# Mutating a minibinder against bacterial methylmalonyl-CoA mutase

The target is bacterial methylmalonyl-CoA mutase.

Target sequence: MVKVLISKPGLDGHDRGAKVVARAFEEAGAEVIYTGLQATPDEIADIAAKEKVDVVGVSLLSGAHNTLMPKVIDKVKAKEGMEDTVFILGGIIPQQDIPGLMEKGVSGVFGPGTPLEEVTEFTFEQVAMAKAEKMAEQAMSDMANKASNI

Starting minibinder: EDIESEDIEIAIEALRILKEILRALRRLRRDGSLSFSARAFIRYRTRNVTRFFRRLKEQIRGIRGFEGDEEIERELRQLDRLTEIVLQ

Backbone model:
């Protein structure tokens, strides 16, 4: 079962869109943890690690994505066992910013007009692929260790 | 020196996992209803997975006894073809 943390950090007091996305994930069969408004990157990372989530989804005001999302990613990935967490970002994100977000570890960006089914289905595919990649990386590491014993 | 059947099975499992990932990425690329940003992320992940496959292939080729195994060679050929398809 996919476990999804949904968060709306920053100073915006409006969380209706984040709640709608959280509901969509629940209806699609995920376990959802909603952090509420104005969680800090440290708080998001602590909760994500405590709950061992597969996904951290962040809903942000335009402009905050270049500063807050990388902080969230770095802090979550610094937690033990969280290296393969999938990160998704909701908000109005200029296309020119997407390559930088990809390089920082974002796995998906969704604007206000994105169908909820696309958000959930794409995210589940990313989780399945991340878990599969972890298994393949472990196998590769196992083979490297045996080669070094020769 | 001696290649255990478990070592061969580990390599085959890794190759099959990558094949399923590339098949999933191919299905997503064919989905004409996906948003521009979703397509961009799929392309980015496809490049990363194919780089990972190339590293895995080089590792397998460096282990004596793997390069002649029929099932490993079959999986490598299938992944090579799939990689060509997804990078078009």
């Amino acid at each position: 079962m996919v476990k999804v943390l949904i968060s709306k950090p920053g100073l915006d007091g409006h969380d209706r869109g984040a709640k709608v996305v959280a509901r969509a994930f629940e209806e699609a069969g995920a376990e959802v943890i909603y952090t509420g408004l104005q969680a800090t990157p440290d708080e998001i990372a602590d909760i994500a690690a405590k709950e061992k989530v597969d996904v951290v989804g962040v809903s942000l005001l335009s402009g905050a994505h270049n500063t807050l999302m990388p902080k969230v990613i770095d802090k979550v990935k610094a937690k033990e066992g969280m290296e393969d967490t999938v990160f998704i970002l909701g908000g109005i994100i200029p296309q020119q910013d997407i390559p930088g977000l990809m390089e920082k570890g974002v796995s998906g960006v969704f604007g206000p007009g994105t169908p909820l089914e696309e958000v959930t289905e794409f995210t589940f595919e990313q989780v399945a692929m991340a878990k599969a990649e972890k298994m393949a990386e472990q196998a590769m590491s196992d083979m490297a260790n045996k080669a070094s014993n020769i | 020196e001696d290649i255990e059947s478990e070592d061969i099975e580990i390599a085959i499992e890794a190759l099959r996992i990558l094949k399923e990932i590339l098949r999933a990425l191919r299905r997503l690329r064919r989905d004409g209803s996906l948003s521009f940003s979703a397509r961009a992320f799929i392309r980015y992940r496809t490049r990363n997975v194919t780089r990972f496959f190339r590293r895995l292939k080089e590792q397998i080729r460096g282990i004596r006894g793997f390069e002649g195994d029929e099932e490993i060679e079959r999986e490598l050929r299938q992944l090579d073809r799939l990689t060509e398809i997804v990078l078009q």

Every structure and binding outcome here is a prediction drawn from a modeled interface, and none was measured.

## Helix 2 and the target surface around F122

The first step, F36Y/A38Y, changed two residues in the binder's second helix. F36 had rested against the target's Q95, and A38 against its F122. Predicted binding after these mutations was sharply reduced, and no reliable bound arrangement emerged. Tyrosine may have been too large for an alanine's space, though the pair cannot be separated.

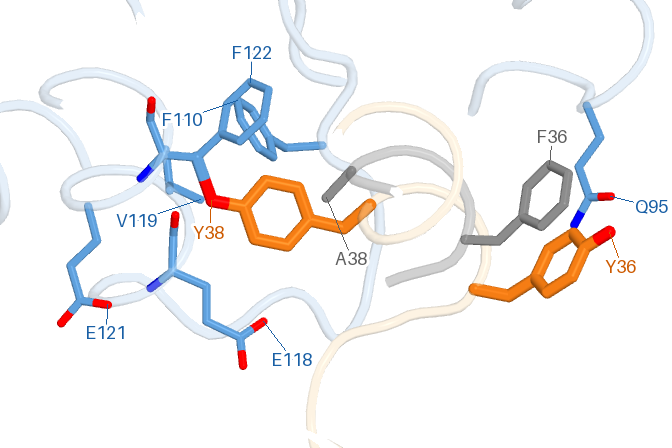
F36Y/A38Y near target Q95, E118 and F122, with old side chains in gray, new ones in orange and target residues in blue. In every panel, a dashed line is a polar contact in that particular model; only those that persist from model to model count as bonds in the text.

Next came F41Q/Y44W. Binder F41 lay across the target's I98, M102 and the stretch from V106 to V109, while Y44 leaned on M102. Swapped into the parent sequence, the pair severely impaired predicted binding. The model could not place the binder with confidence, perhaps because a polar amide had replaced a ring covering a largely nonpolar patch.

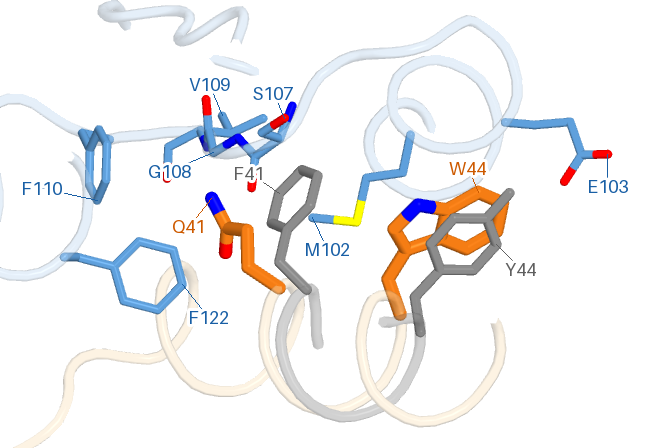
F41Q/Y44W with target M102, S107, V109 and F122.

A38M lengthened the binder's small contact with target F122. It left the design a weaker predicted binder. Methionine reached the target's F110 and E118 as well as F122, but binder L34 lost its contact with E118. The longer side chain probably crowded a close fit, offsetting the extra surface it touched.

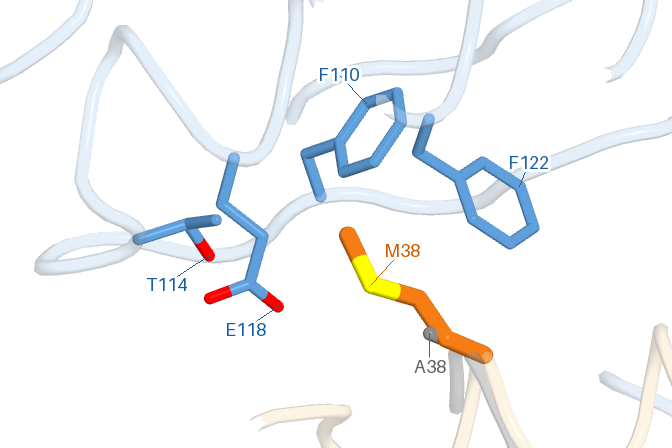
A38M beside target F110, E118 and F122.

R45E reversed the charge of a binder arginine that hydrogen-bonded to target Q126, lay against M129 and formed a salt bridge with E133. Once it was made, the predicted interaction was badly undermined, with no dependable docking. Glutamate would be expected to repel E133 where arginine had attracted it.

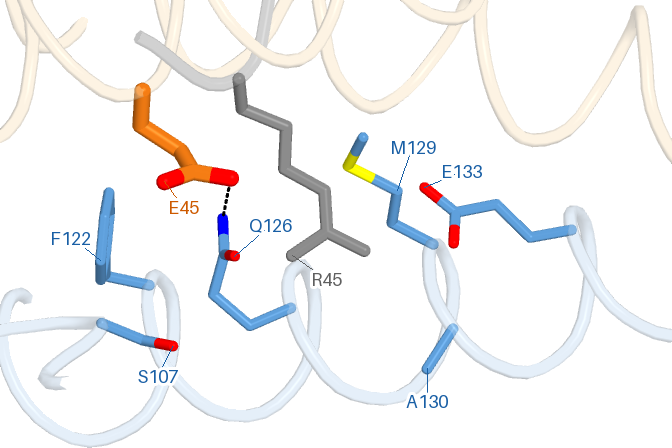
R45E with target Q126, M129 and E133.

## Along the target's long helix

A14W/Q59Y put a large ring into each binder helix. A14 had only grazed the target's A136 and A139, while Q59 touched M140 and M143 and hydrogen-bonded to the M140 backbone. Modeled binding after this step fell steeply, and the complex had no well-defined geometry. Tryptophan may not have fitted between the helices, but Q59Y could also have been responsible.

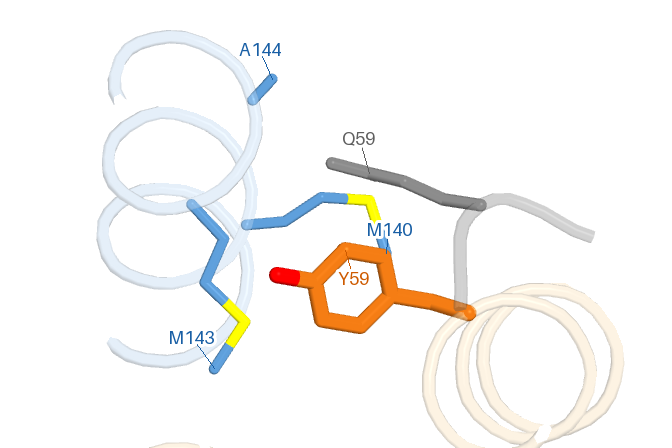
Q59Y, from A14W/Q59Y, near target M140, M143 and A144.

A11V/L28V altered helix 1 of the binder, where A11 brushed target M143 and L28 sat against E125. In the parent sequence, these mutations greatly impaired predicted binding, leaving no trustworthy contacts to inspect. Valine branches close to the backbone and favors helices less than alanine or leucine does, which may have mattered.

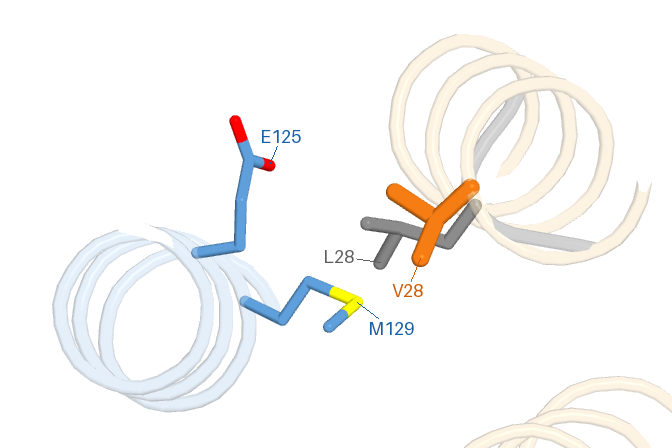
L28V, from A11V/L28V, laid onto the earlier design's pose near target E125 and M129.

L28N/Y44E made polar substitutions at the binder's contacts with target E125 and M102, respectively. The result was a far weaker predicted binder whose placement was uncertain. Both mutations removed nonpolar surface, and glutamate added negative charge near an acidic target. Either effect could have contributed.

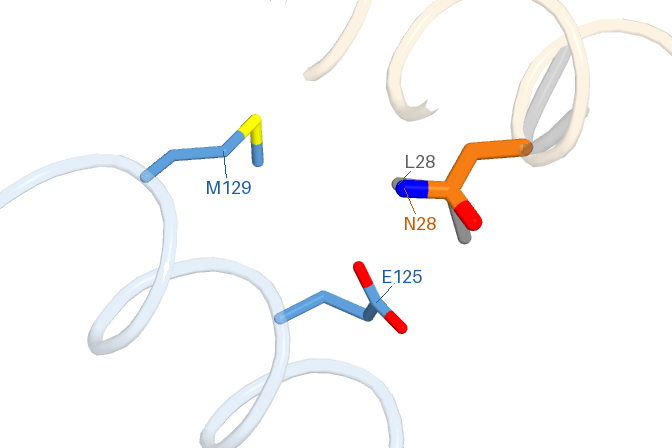
L28N, from L28N/Y44E, laid onto the earlier design's pose near target E125 and M129.

## The M102 patch and E133

F41T/R45K changed both the binder ring spanning target I98, M102 and V106 to V109, and the arginine paired with E133. With these mutations made, the predicted interaction was about as strong as before, and the parent sequence was retained.

Threonine touched the target's M102, S107 and F122 and hydrogen-bonded to the S107 backbone. Lysine kept the E133 salt bridge and touched Q126. Binder F36, S37 and A40 gained contacts nearby, while I21 and I63 lost some farther away. The retained charge and closer neighbors may have compensated for the missing ring.

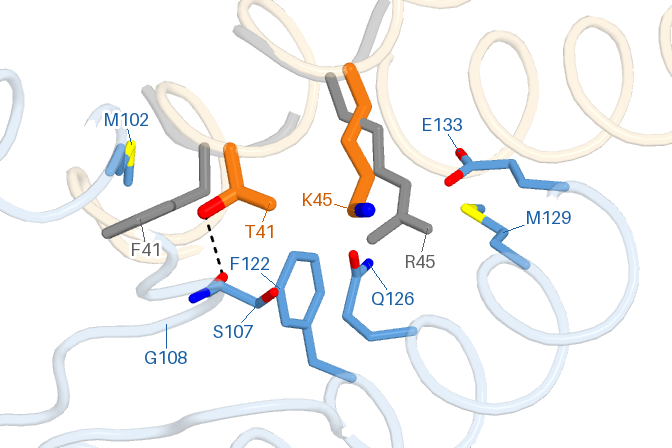
F41T/R45K among target M102, S107, F122, Q126 and E133.

F41Q then replaced that same broadly contacting ring by itself. Predicted binding after this mutation was greatly reduced. Glutamine touched target M102 and G108 and hydrogen-bonded to the V109 backbone, but missed I98, V106 and S107. The hydrogen bond apparently did not repay the lost packing, and F41Q alone could account for the result of F41Q/Y44W.

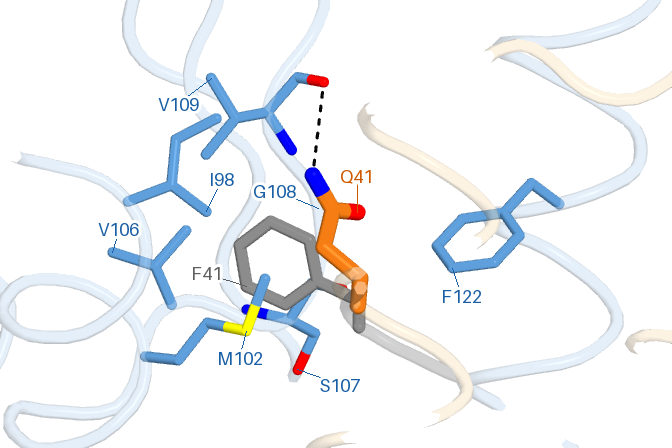
F41Q with target I98, M102, G108 and V109.

## Helix 1 and the target's C-terminal end

I10R/I21Q exchanged two binder isoleucines for polar residues. I10 had touched target A139, and I21 had met M129, A132 and E133. Swapped in, the pair boosted predicted binding, and this design became the parent sequence.

R10 lay against the target's D142 and M143, while Q21 hydrogen-bonded to the M129 backbone and stayed against A132. Binder D7 and A11 now rested on M143, and D7 gave up its salt bridge with K146. A positive charge near D142 and the new hydrogen bond were both plausible benefits, but neither mutation was tested alone.

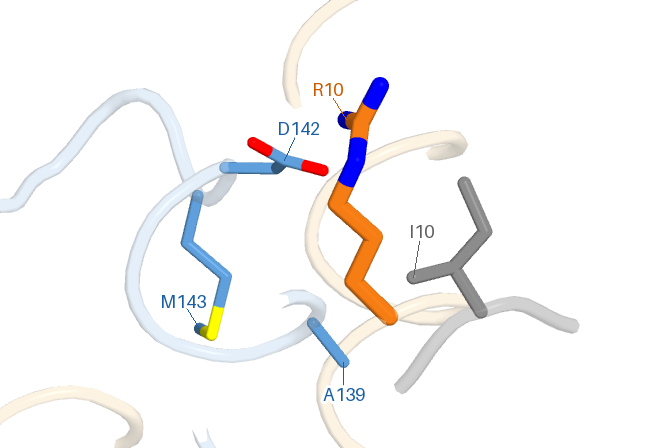
I10R, from I10R/I21Q, beside target A139, D142 and M143.

D7A trimmed a binder aspartate that by then touched target M143 and A144 and hydrogen-bonded to the A144 backbone. It made the design a stronger predicted binder and was carried forward. Alanine nestled against target A147, binder I3 and E4 reached I150, and E6 met K146, although Q59 lost its hydrogen bond to M140. A small, uncharged, helix-favoring residue probably let the two helix ends lie together more comfortably.

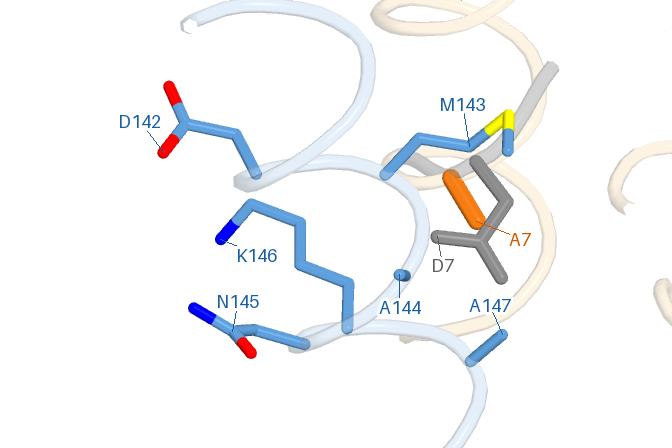
D7A near target M143, A144, K146 and A147.

## Helix 2 and the loop that follows it

F41N put a short amide in place of the binder ring, which now touched target F122 as well as I98, M102 and V106 to V109. Once it was made, the modeled interaction was severely weakened. Asparagine hydrogen-bonded to the V109 backbone and touched G108 and F122, but left I98 and M102. The binder shifted, and helix 1 lost its contacts with I150. As with glutamine, an amide seemed a poor substitute on this patch.

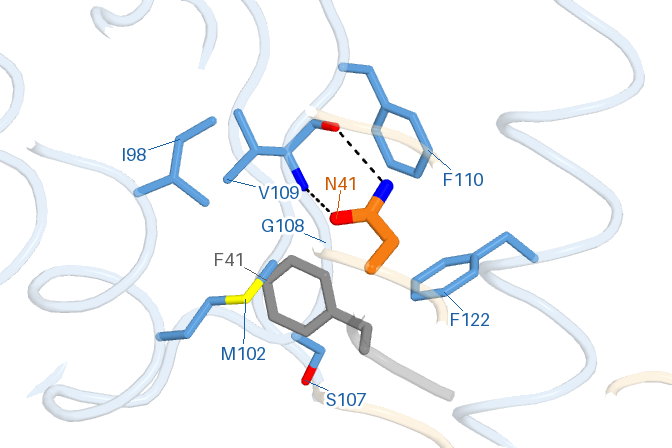
F41N with target I98, M102, V109 and F122.

F36K/I63F changed the binder's contact with target Q95 and a loop residue resting on M143. Predicted binding after this step improved, and both mutations joined the parent sequence.

K36 only skimmed Q95, whereas F63 spread across the target's M143, A144 and A147. Binder F66 also reached M143 and A7 gained K146, while I3 lost I150. The ring's broader nonpolar coverage was an appealing explanation, but lysine's charge may also have helped against this acidic target.

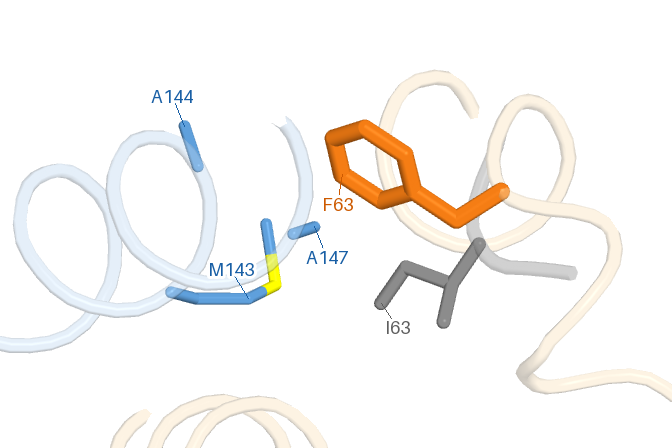
I63F, from F36K/I63F, against target M143, A144 and A147.

F41N/Y44F replaced the binder ring between target M102 and F122 and removed the hydroxyl from its neighbor on M102. Introduced into the parent sequence, the pair heavily impaired predicted binding. F44 still touched M102 and N41 again hydrogen-bonded to the V109 backbone, but the binder moved, losing its E4 contact with target I150 and its E6 salt bridge with K146. Given its earlier result, F41N was the likely cause.

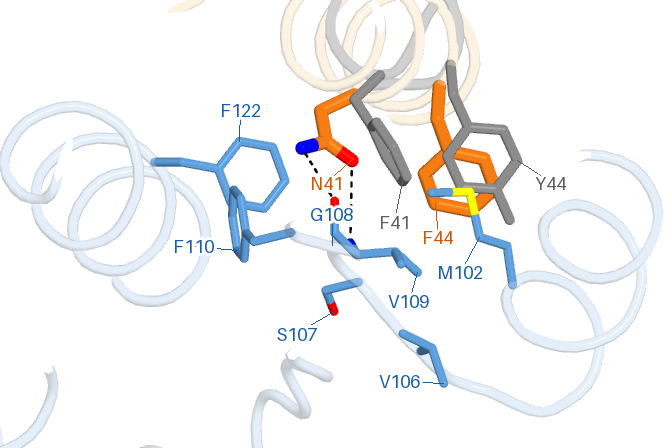
F41N/Y44F near target M102, V109 and F122, with the old binder laid onto the new pose.

A38M/F41N changed two binder residues that shared target F122, with F41 also covering the M102 patch. It left a much weaker predicted binder. M38 touched the target's F110 and E118 but no longer F122, and N41 made its usual backbone hydrogen bond. The binder shifted and lost the same distant contacts. Each mutation had been unfavorable alone, and extra bulk at 38 evidently did not make up for less at 41.

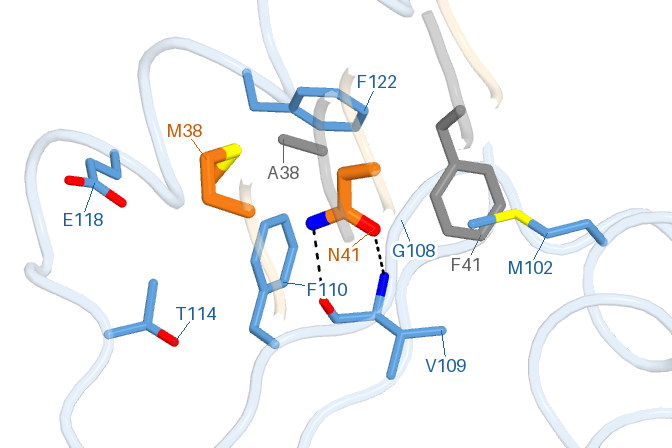
A38M/F41N among target V109, F110, E118 and F122.

## Around M129 and M143

In Q21S/I42P, the binder's Q21 had hydrogen-bonded to the target's M129 backbone and touched M129 and A132, while I42 had rested on F122. With both mutations made, the predicted interaction was greatly undermined. In a shifted complex, S21 hydrogen-bonded to target E125 and touched M129, while P42 made no lasting contact. Proline lacks the backbone NH that a helix needs and may have distorted helix 2, though serine's part was not isolated.

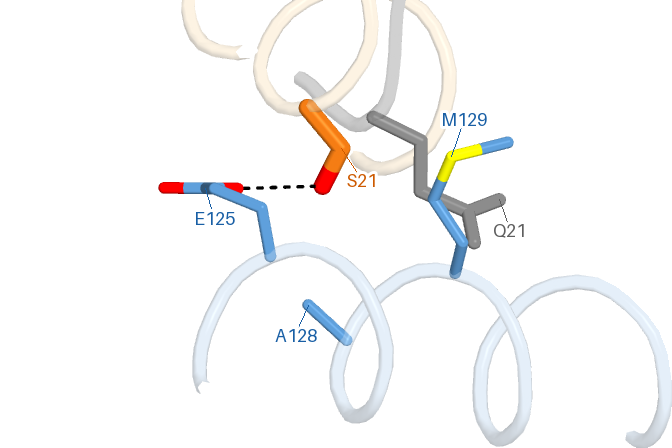
Q21S, from Q21S/I42P, near target E125 and M129, with the old binder laid onto the new pose.

G62E added a charged side chain at the end of binder helix 2, where glycine had no consistent target contact. Predicted binding after this mutation was essentially unchanged, and it was not kept. Glutamate also stayed clear of the target. Neighboring F63 lost its contacts with target M143 and A144, so the contacts did not fully explain the even result.

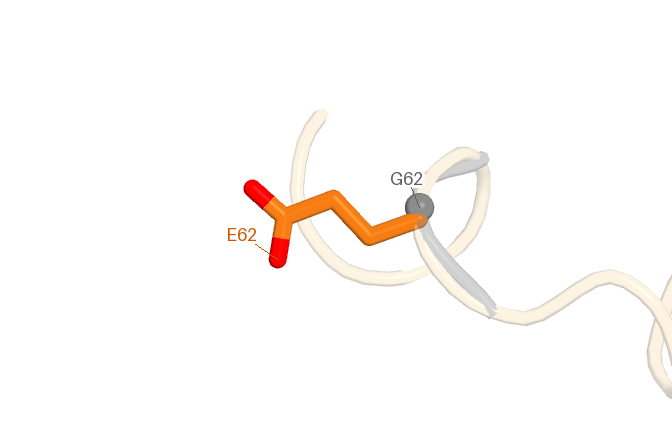
G62E, with no target residue close enough to be drawn.

## What this target wants from a binder

The best design carried D7A/I10R/I21Q/F36K/I63F. It was predicted to bind far better than the starting design, with a confidently modeled interface.

Its sequence: EDIESEAIERAIEALRILKEQLRALRRLRRDGSLSKSARAFIRYRTRNVTRFFRRLKEQIRGFRGFEGDEEIERELRQLDRLTEIVLQ

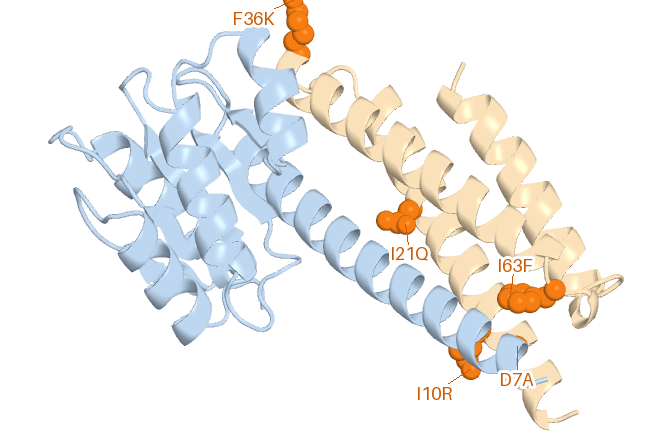
The whole final complex, with the target in pale blue, the binder in pale orange and side chains that differ from the start as orange spheres.

On helix 2, the predictions favor phenylalanine at binder position 41, covering the target from I98 and M102 across to F122. They also favor a small residue at 38 and a positive charge at 45, facing target E133. Threonine at 41 was tolerated alongside lysine at 45, so the ring is not the only option. Binder I42 and Y44 supply flanking contacts, while I17, L25, L28, F52 and L56 line the target's long helix, though none was mutated alone.

Toward the target's C-terminal end, the predictions favor alanine at binder position 7. They also favor R10 near target D142 together with Q21 at the M129 backbone, and aromatic F63 over M143 to A147 together with K36.

The predictions argue against amides at binder position 41, bulk at 38 and negative charge at 45. With less certainty, because these came in pairs, they also discourage proline at 42, shortening L28 and large rings at 14 and 59.